# Side-chain replacements in a nanobody against the ribosomal processing cysteine protease Prp

A surface that mixes acidic, basic and nonpolar side chains poses a chemical problem: a binder must cover the nonpolar parts without stranding charges or backbone polar groups away from water. The site considered here, on the ribosomal processing cysteine protease Prp from Bacillota, presented such a mixture across helix, strands and loop. All structures and binding effects were model predictions, and experiments might show otherwise.

Target sequence: MIRITVTLDENERVRELSLKGHAGYAEYGRDIVCAAVSALVETAVLGLENVAKIRIFPVKKEGYFHLVLPENEQEEKLSKASVILETTVLGLKDIARTYPAYVKFETRRKGGV

Starting nanobody (VHH) sequence: EVQLVESGGGVVQPGRSLRLSCAASGFLIFLFEMHWVRQAPGKGLEWIGNIDAVGNIEYNPSLKSLVTISRDDSTNTLYLQMNSLRAEDTAIYYCARKLDDFTPEFYWGKGTLVTVSS

Computed backbone of the complex, before any changes:
Amino acid sequence: MIRITVTLDENERVRELSLKGHAGYAEYGRDIVCAAVSALVETAVLGLENVAKIRIFPVKKEGYFHLVLPENEQEEKLSKASVILETTVLGLKDIARTYPAYVKFETRRKGGV
Amino acid sequence: EVQLVESGGGVVQPGRSLRLSCAASGFLIFLFEMHWVRQAPGKGLEWIGNIDAVGNIEYNPSLKSLVTISRDDSTNTLYLQMNSLRAEDTAIYYCARKLDDFTPEFYWGKGTLVTVSS
């Protein structure tokens, strides 16, 4: 199972994306669920860097991915990042709805001031 | 700021149908578990159903045949369709957002009154 956690900032905007585990839909190299999730996540990274022009430092390792937006970016860049991440989240949620035994989606709110 | 504004309530005859809306602002409705809850006069809260963060819908078993929950992500609006209304469906209907998937607290709307009367 892949556990996807989206973390929102105090303004209810997507700030972090975390993926843990493996889908287990099929063996490595044939797992279309893992492939679909990976394609969406890697596209989001490309969009943030090349379209929103935000330098990011995602943590990537076996069965783990973590992305955090930097805190002091220009609002214009953050607006583009929000569009990219919201689109990515829509795609990830659709996969989780279609393959509920293999993908779980959760939203976390960072509270307060 | 997080706001939930229910609308579509009013006086309706028994046997009719009614669609309630919950307009959400300050957040993206598709990121959150959303609920409909009602409170009849002098009674406690009755859970109607929810749509979770991935779009799965659950209903109160006693109301399942009478209600349909839907969500329009492009307009950031939650809907409750109610059919074959009876006097016992007279209540204030609330839209609620679970704070997040890890916190058992809710943001509540102001409610919309539905009165089923001849």

Numbering was sequential along each chain and followed no antibody scheme; CDR1, CDR2 and CDR3 denote the nanobody's binding loops. Each round was built on and compared with the parent sequence, the best design up to that point. Replacements were carried forward only where stated.

## Round 1: L28K, N56W and D101Y

Together, L28K, N56W and D101Y were predicted to weaken binding greatly. Binder Leu28 had rested against target Glu86, Asn56 had grazed target Arg97, and Asp101 had hydrogen-bonded to the backbone of target Thr107. The variant could not be placed reliably. Tyrosine may have disturbed that bonding, although no single replacement could be blamed.

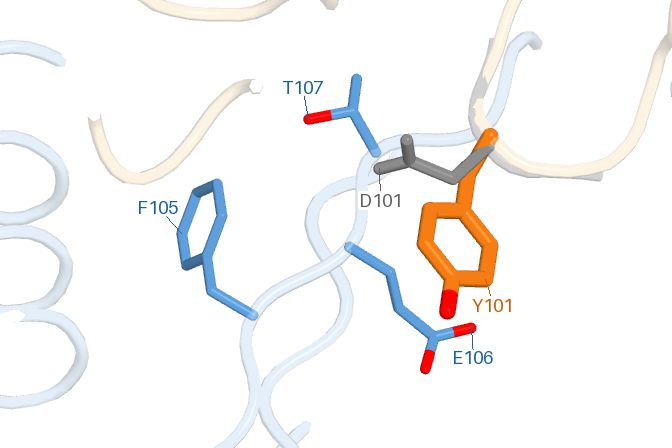
D101Y beside target Phe105, Glu106 and Thr107, with the old side chain gray, the new one orange and target residues blue. Each close-up shows one of several predicted models, with close polar atoms joined by dashes; only those that persist from model to model count as bonds in the text.

## Round 2: L28K and F102R

Were L28K and F102R adopted, the target would be expected to be held more weakly. Binder Phe102, in CDR3, had lain across target Glu106, Thr107 and Arg108. The new contacts at both positions were uncertain, but arginine plausibly fitted less well than a neutral ring beside a positive target residue.

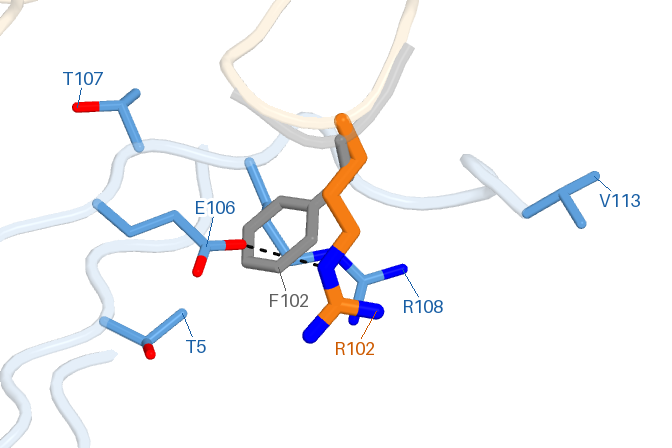
F102R with target Glu106, Thr107 and Arg108.

## Round 3: V54W and F102K

Predicted binding after V54W and F102K was much weaker. Binder Val54, in CDR2, had touched target Phe105, next to the stretch covered by binder Phe102. No dependable arrangement emerged, so crowding by tryptophan and the exchange of a ring for a positive charge both remained possible causes.

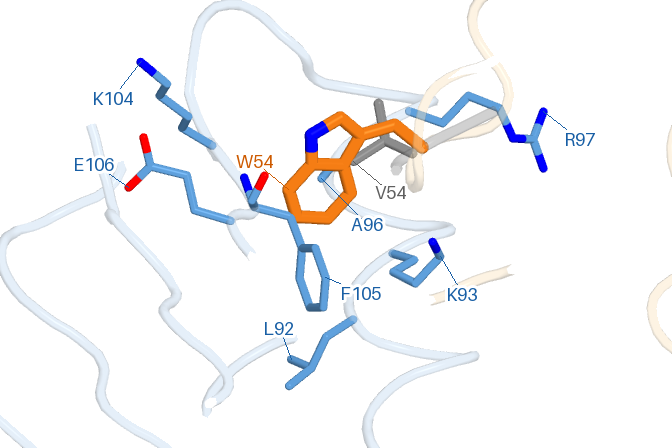
V54W, laid onto the earlier design's pose, near target Lys93, Arg97 and Phe105.

## Round 4: L31Y and G55E

The computed effect of L31Y and G55E was that binding became neither appreciably stronger nor weaker. In CDR1, Tyr31 kept leucine's contact with target Leu8 and its backbone hydrogen bond to Thr107, and also reached target Val6, Val14 and Val89. Binder Glu55 formed a salt bridge with target Arg97, which glycine had only brushed. The added contacts brought no evident gain, and the parent sequence stood.

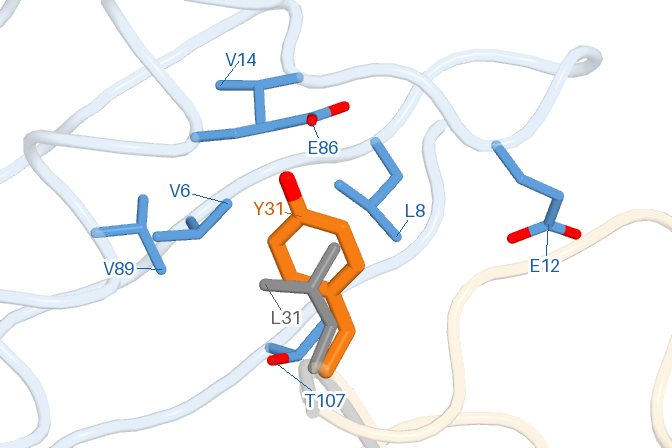
L31Y among target Val6, Leu8, Val14 and Val89.

## Round 5: D101N and F102Q

With D101N and F102Q, predicted affinity for the target worsened sharply. Both original CDR3 residues had engaged the target strand around Thr107, and the variant's placement was unresolved. Asparagine lacks aspartate's charge and glutamine lacks phenylalanine's flat face, and either loss might have mattered.

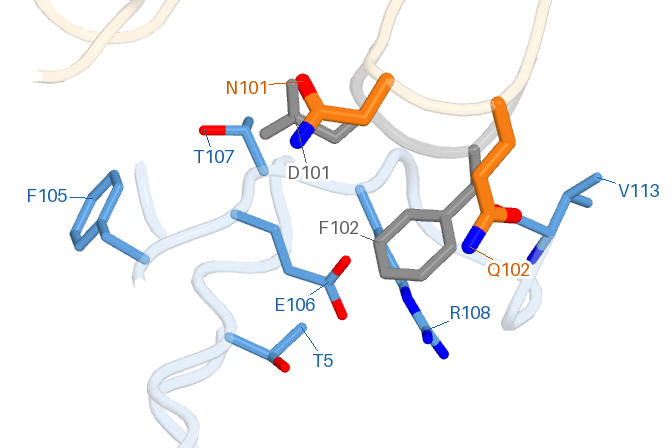
F102Q and D101N with target Glu106, Thr107 and Arg108.

## Round 6: D100A and D101N

D100A with D101N greatly weakened modelled binding. Binder Asp100 had lain against target Arg108 and Arg109 and hydrogen-bonded to the latter's backbone, while binder Asp101 had bonded to target Thr107. New contacts could not be assigned, but removing both negative charges probably suited this basic stretch poorly.

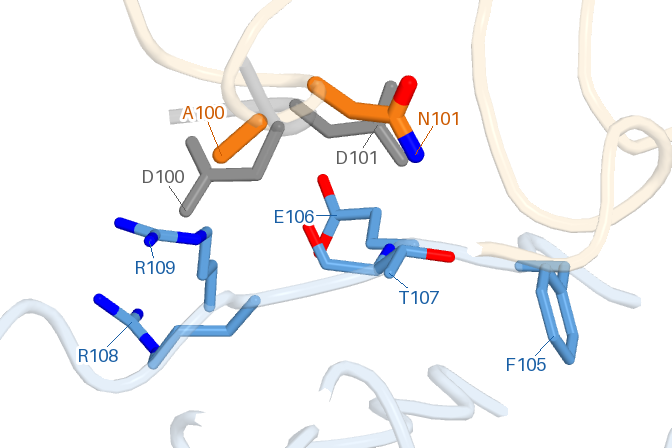
D101N and D100A, superposed on the earlier design's pose, along target Phe105 to Arg109.

## Round 7: F32L and T103S

With F32L and T103S adopted, the target was predicted to be held more tightly, and both entered the parent sequence. In CDR1, Leu32 kept phenylalanine's contact with target Thr107 but lost that with Leu8, while binder Val54 gained contact with target Lys93. Binder position 103 had no lasting contact before or after. These changes did not clearly explain the gain.

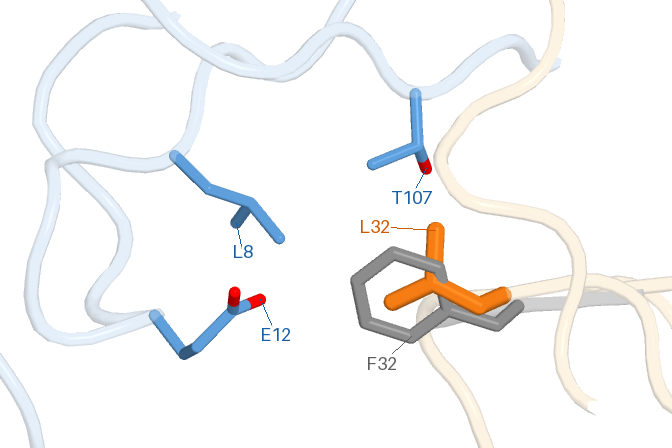
F32L with target Leu8, Glu12 and Thr107.

## Round 8: L28K and A53W

Computed binding after L28K and A53W was far weaker. Binder Leu28 had touched target Glu86, and Ala53, in CDR2, had made a backbone hydrogen bond to target Lys93. The variant had no trustworthy bound geometry; tryptophan may have been too large for the space alanine occupied.

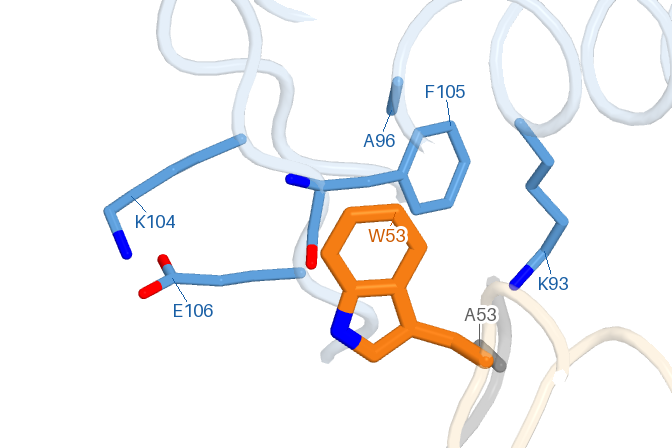
A53W near target Lys93, Ala96 and Phe105.

## Round 9: D100S and F102Y

The expected effect of D100S and F102Y was much weaker binding. Both original residues had contacted target Arg108, and their successors could not be located with confidence. The lost carboxylate, the added ring hydroxyl or both may have unsettled CDR3.

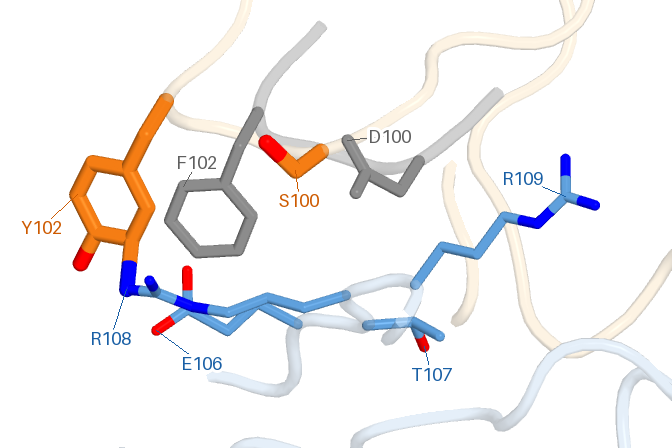
F102Y and D100S along target Glu106 to Arg109.

## Round 10: A53P and L99Q

With A53P and L99Q, predicted affinity improved, and both were carried forward. Binder Pro53 lay against target Phe105 in place of alanine's backbone hydrogen bond to Lys93. Binder Gln99 made a backbone hydrogen bond to target Arg109, which leucine had by then scarcely reached. Binder Leu32 regained target Leu8, and Phe30 lost its hydrogen bond to target Lys93. Proline may have stiffened CDR2, but its contribution was not isolated.

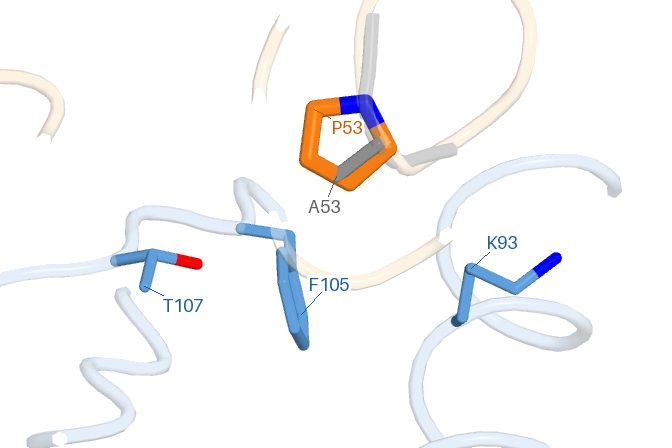
A53P with target Lys93, Phe105 and Thr107.

## Round 11: R97V and D100I

R97V and D100I were predicted to weaken binding severely. Binder Arg97 had formed a salt bridge with target Glu12, and Asp100 had bonded to the backbone of target Arg109. The new geometry was uncertain, but nonpolar side chains can supply neither interaction, which plausibly accounted for the loss.

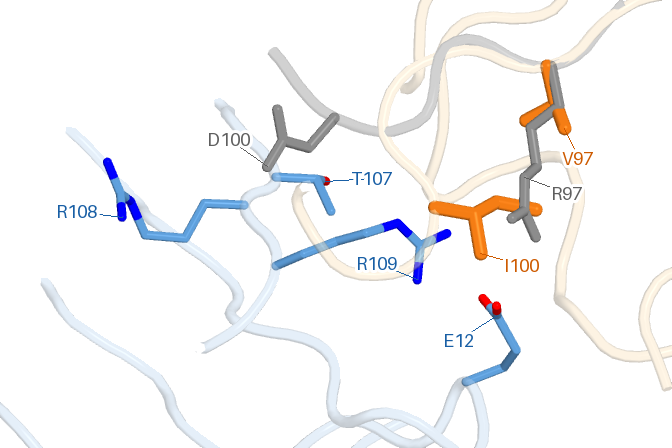
D100I and R97V, laid onto the earlier design's pose, with target Glu12, Arg108 and Arg109.

## Round 12: L28K, F102R and F106M

Were L28K, F102R and F106M adopted, the predicted hold on the target would be weaker. Binder Arg102 gave up phenylalanine's contacts with target Glu106 and Thr107 and lay against Arg108, where like charges probably repelled. Binder Lys28 touched target Glu86 as leucine had, without a salt bridge. Binder position 106 made no steady contact in either form.

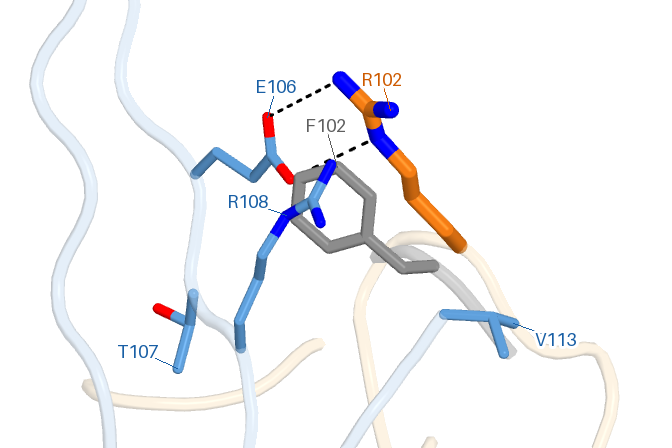
F102R beside target Glu106, Thr107, Arg108 and Val113.

## Round 13: L28K and F102R

Modelled binding after L28K and F102R, now on the updated parent sequence, was much weaker. Binder Lys28 again touched target Glu86. Binder Arg102 formed a salt bridge with target Glu106 but stayed close to the like charge of Arg108. This variant differed from that of round 12 only in lacking F106M, suggesting that methionine had softened the loss indirectly.

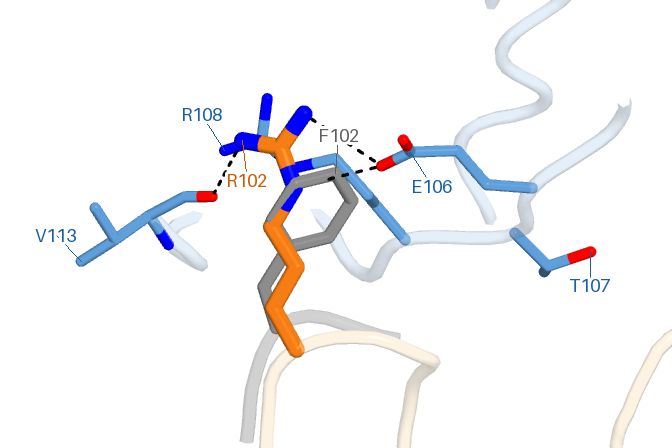
F102R with target Glu106 and Arg108.

## Round 14: F27M, F30I and L31E

The predicted effect of F27M, F30I and L31E was far weaker binding. In CDR1, Phe27 had contacted target Glu12, Phe30 target Leu90 and Lys93, and Leu31 target Val14. No reliable complex was obtained. A carboxylate in nonpolar surroundings was one plausible cause, and the loss of the rings another.

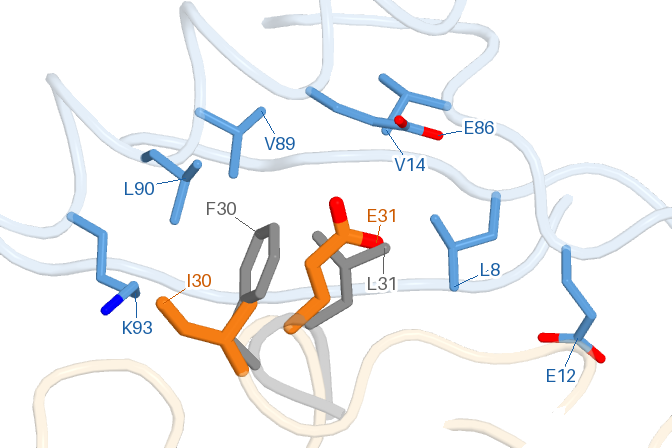
L31E and F30I, superposed on the earlier design's pose, near target Val14, Leu90 and Lys93.

## Round 15: F102R and F106M

With F102R and F106M, computed affinity worsened. Binder Arg102 reached target Val113 and hydrogen-bonded to the backbones of Arg109 and Gly112, yet again sat beside target Arg108 without the ring's contacts with Glu106 and Thr107. The new bonds apparently did not compensate, and this loss arose without L28K.

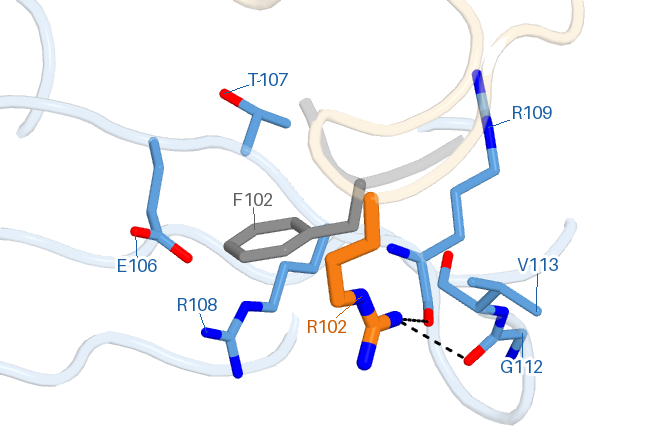
F102R with target Arg108, Arg109, Gly112 and Val113.

## Round 16: L28K, E58K and F106M

L28K, E58K and F106M improved predicted binding, and all three joined the parent sequence. Binder Lys28 kept leucine's contact with target Glu86 and added a salt bridge to it, while binder Phe30 gained target Val89. Binder positions 58 and 106 had no persistent contacts before or after. The charge pair may have helped, but the credit could not be divided, and L28K had made no clear difference between rounds 12 and 15.

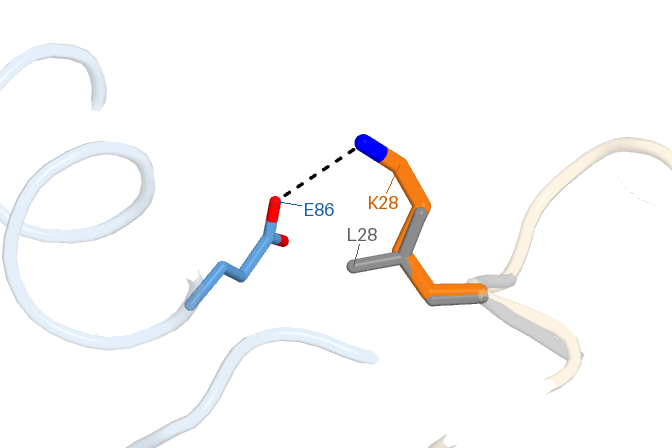
L28K beside target Glu86.

## Round 17: K28P and I57T

Were K28P and I57T adopted, the target would be expected to be held far more weakly. Binder Pro28 still touched target Glu86 but could form no salt bridge. Binder Phe30 lost target Val89 and Lys93, and Leu31 lost target Val14, suggesting that proline had distorted CDR1. Neither residue at binder position 57 engaged the target steadily.

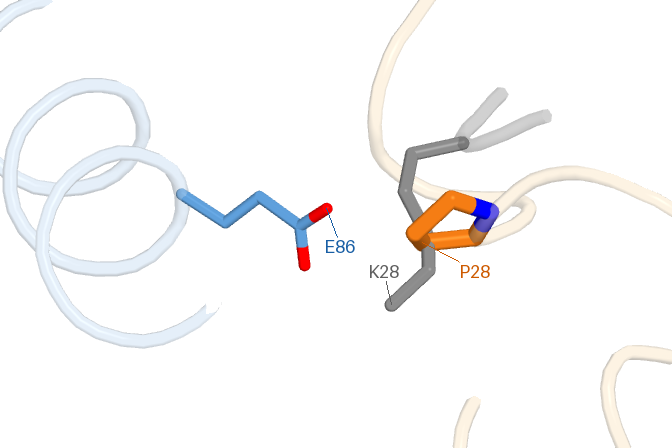
K28P beside target Glu86.

## Round 18: F27M and L31I

Predicted binding after F27M and L31I was much weaker. Binder Met27 preserved the contact with target Glu12. Binder Ile31 kept its backbone hydrogen bond but shifted from target Val14 to Leu8 and Thr107. Binder Leu32, Gly55 and Phe102 lost interactions with target Leu8, Arg97 and Thr107, respectively, so these conservative replacements may have shifted the fit of all three loops.

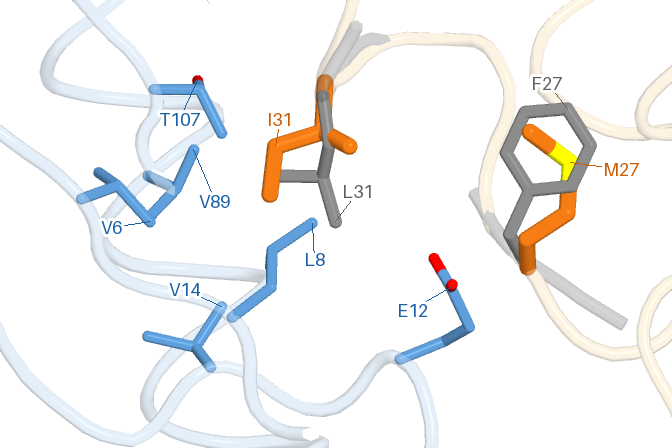
L31I and F27M with target Leu8, Glu12, Val14 and Thr107.

## Round 19: K28P and Q99Y

The modelled effect of K28P and Q99Y was weaker binding. Binder Pro28 lost the salt bridge and only skimmed target Glu86, while Tyr99 leaned on target Arg109 without glutamine's backbone hydrogen bond. Despite some new contacts, binder Phe30 and Leu31 lost the same packing as in round 17, again suggesting that proline had reshaped CDR1.

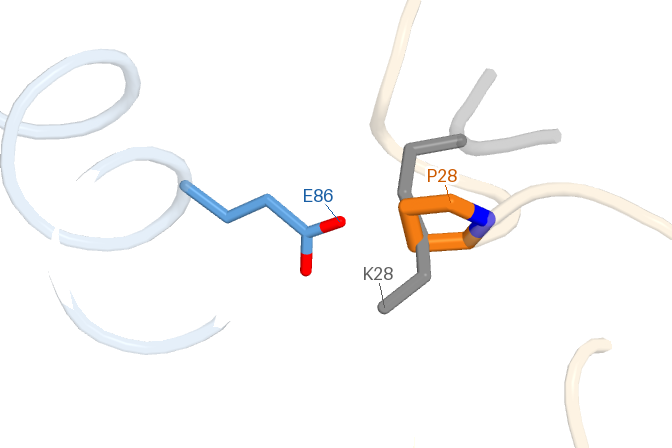
K28P with target Glu86.

## The final design and the target's preferences

The best design came from round 16 and carried L28K, F32L, A53P, E58K, L99Q, T103S and F106M. It was predicted to bind far better than the starting nanobody, and its interface was modelled with confidence.

Final sequence: EVQLVESGGGVVQPGRSLRLSCAASGFKIFLLEMHWVRQAPGKGLEWIGNIDPVGNIKYNPSLKSLVTISRDDSTNTLYLQMNSLRAEDTAIYYCARKQDDFSPEMYWGKGTLVTVSS

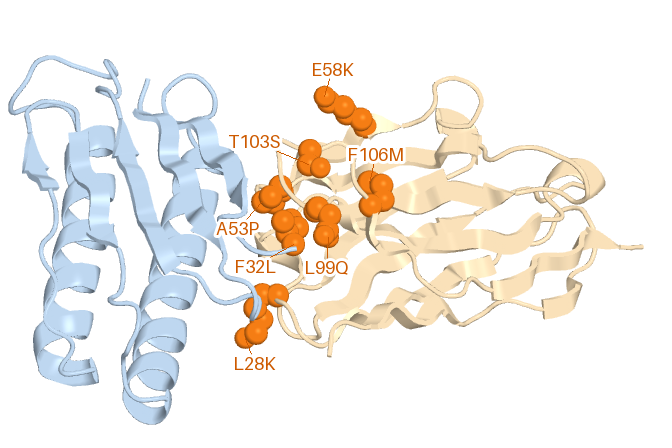
The whole final complex, with the target pale blue, the binder pale orange and side chains that differ from the start as orange spheres.

In CDR3, the predictions favored acidic Asp100 and Asp101, hydrogen-bonded to the target backbone at Arg109 and Thr107, followed by the neutral ring of Phe102 across target Glu106 to Arg108. Every variant that altered any of these binder residues fared worse, although always with other replacements present. Binder Gln99 added a backbone hydrogen bond, and binder Arg97 paired with target Glu12.

In CDR1, they favored a design with positive Lys28 facing target Glu86, aromatic Phe27 and Phe30 against the target loop and helix, and leucines at 31 and 32 against target Val14 and Leu8. Tyrosine at binder position 31 was tolerated alongside G55E. In CDR2, they favored compact, nonpolar Pro53 and Val54 against target Phe105.

With the caution that replacements were always made in groups, the predictions disfavored binders with positive or more polar residues at 102, no acid at 100 or 101, tryptophan at 53 or 54, proline at 28, or methionine at 27 combined with glutamate or isoleucine at 31.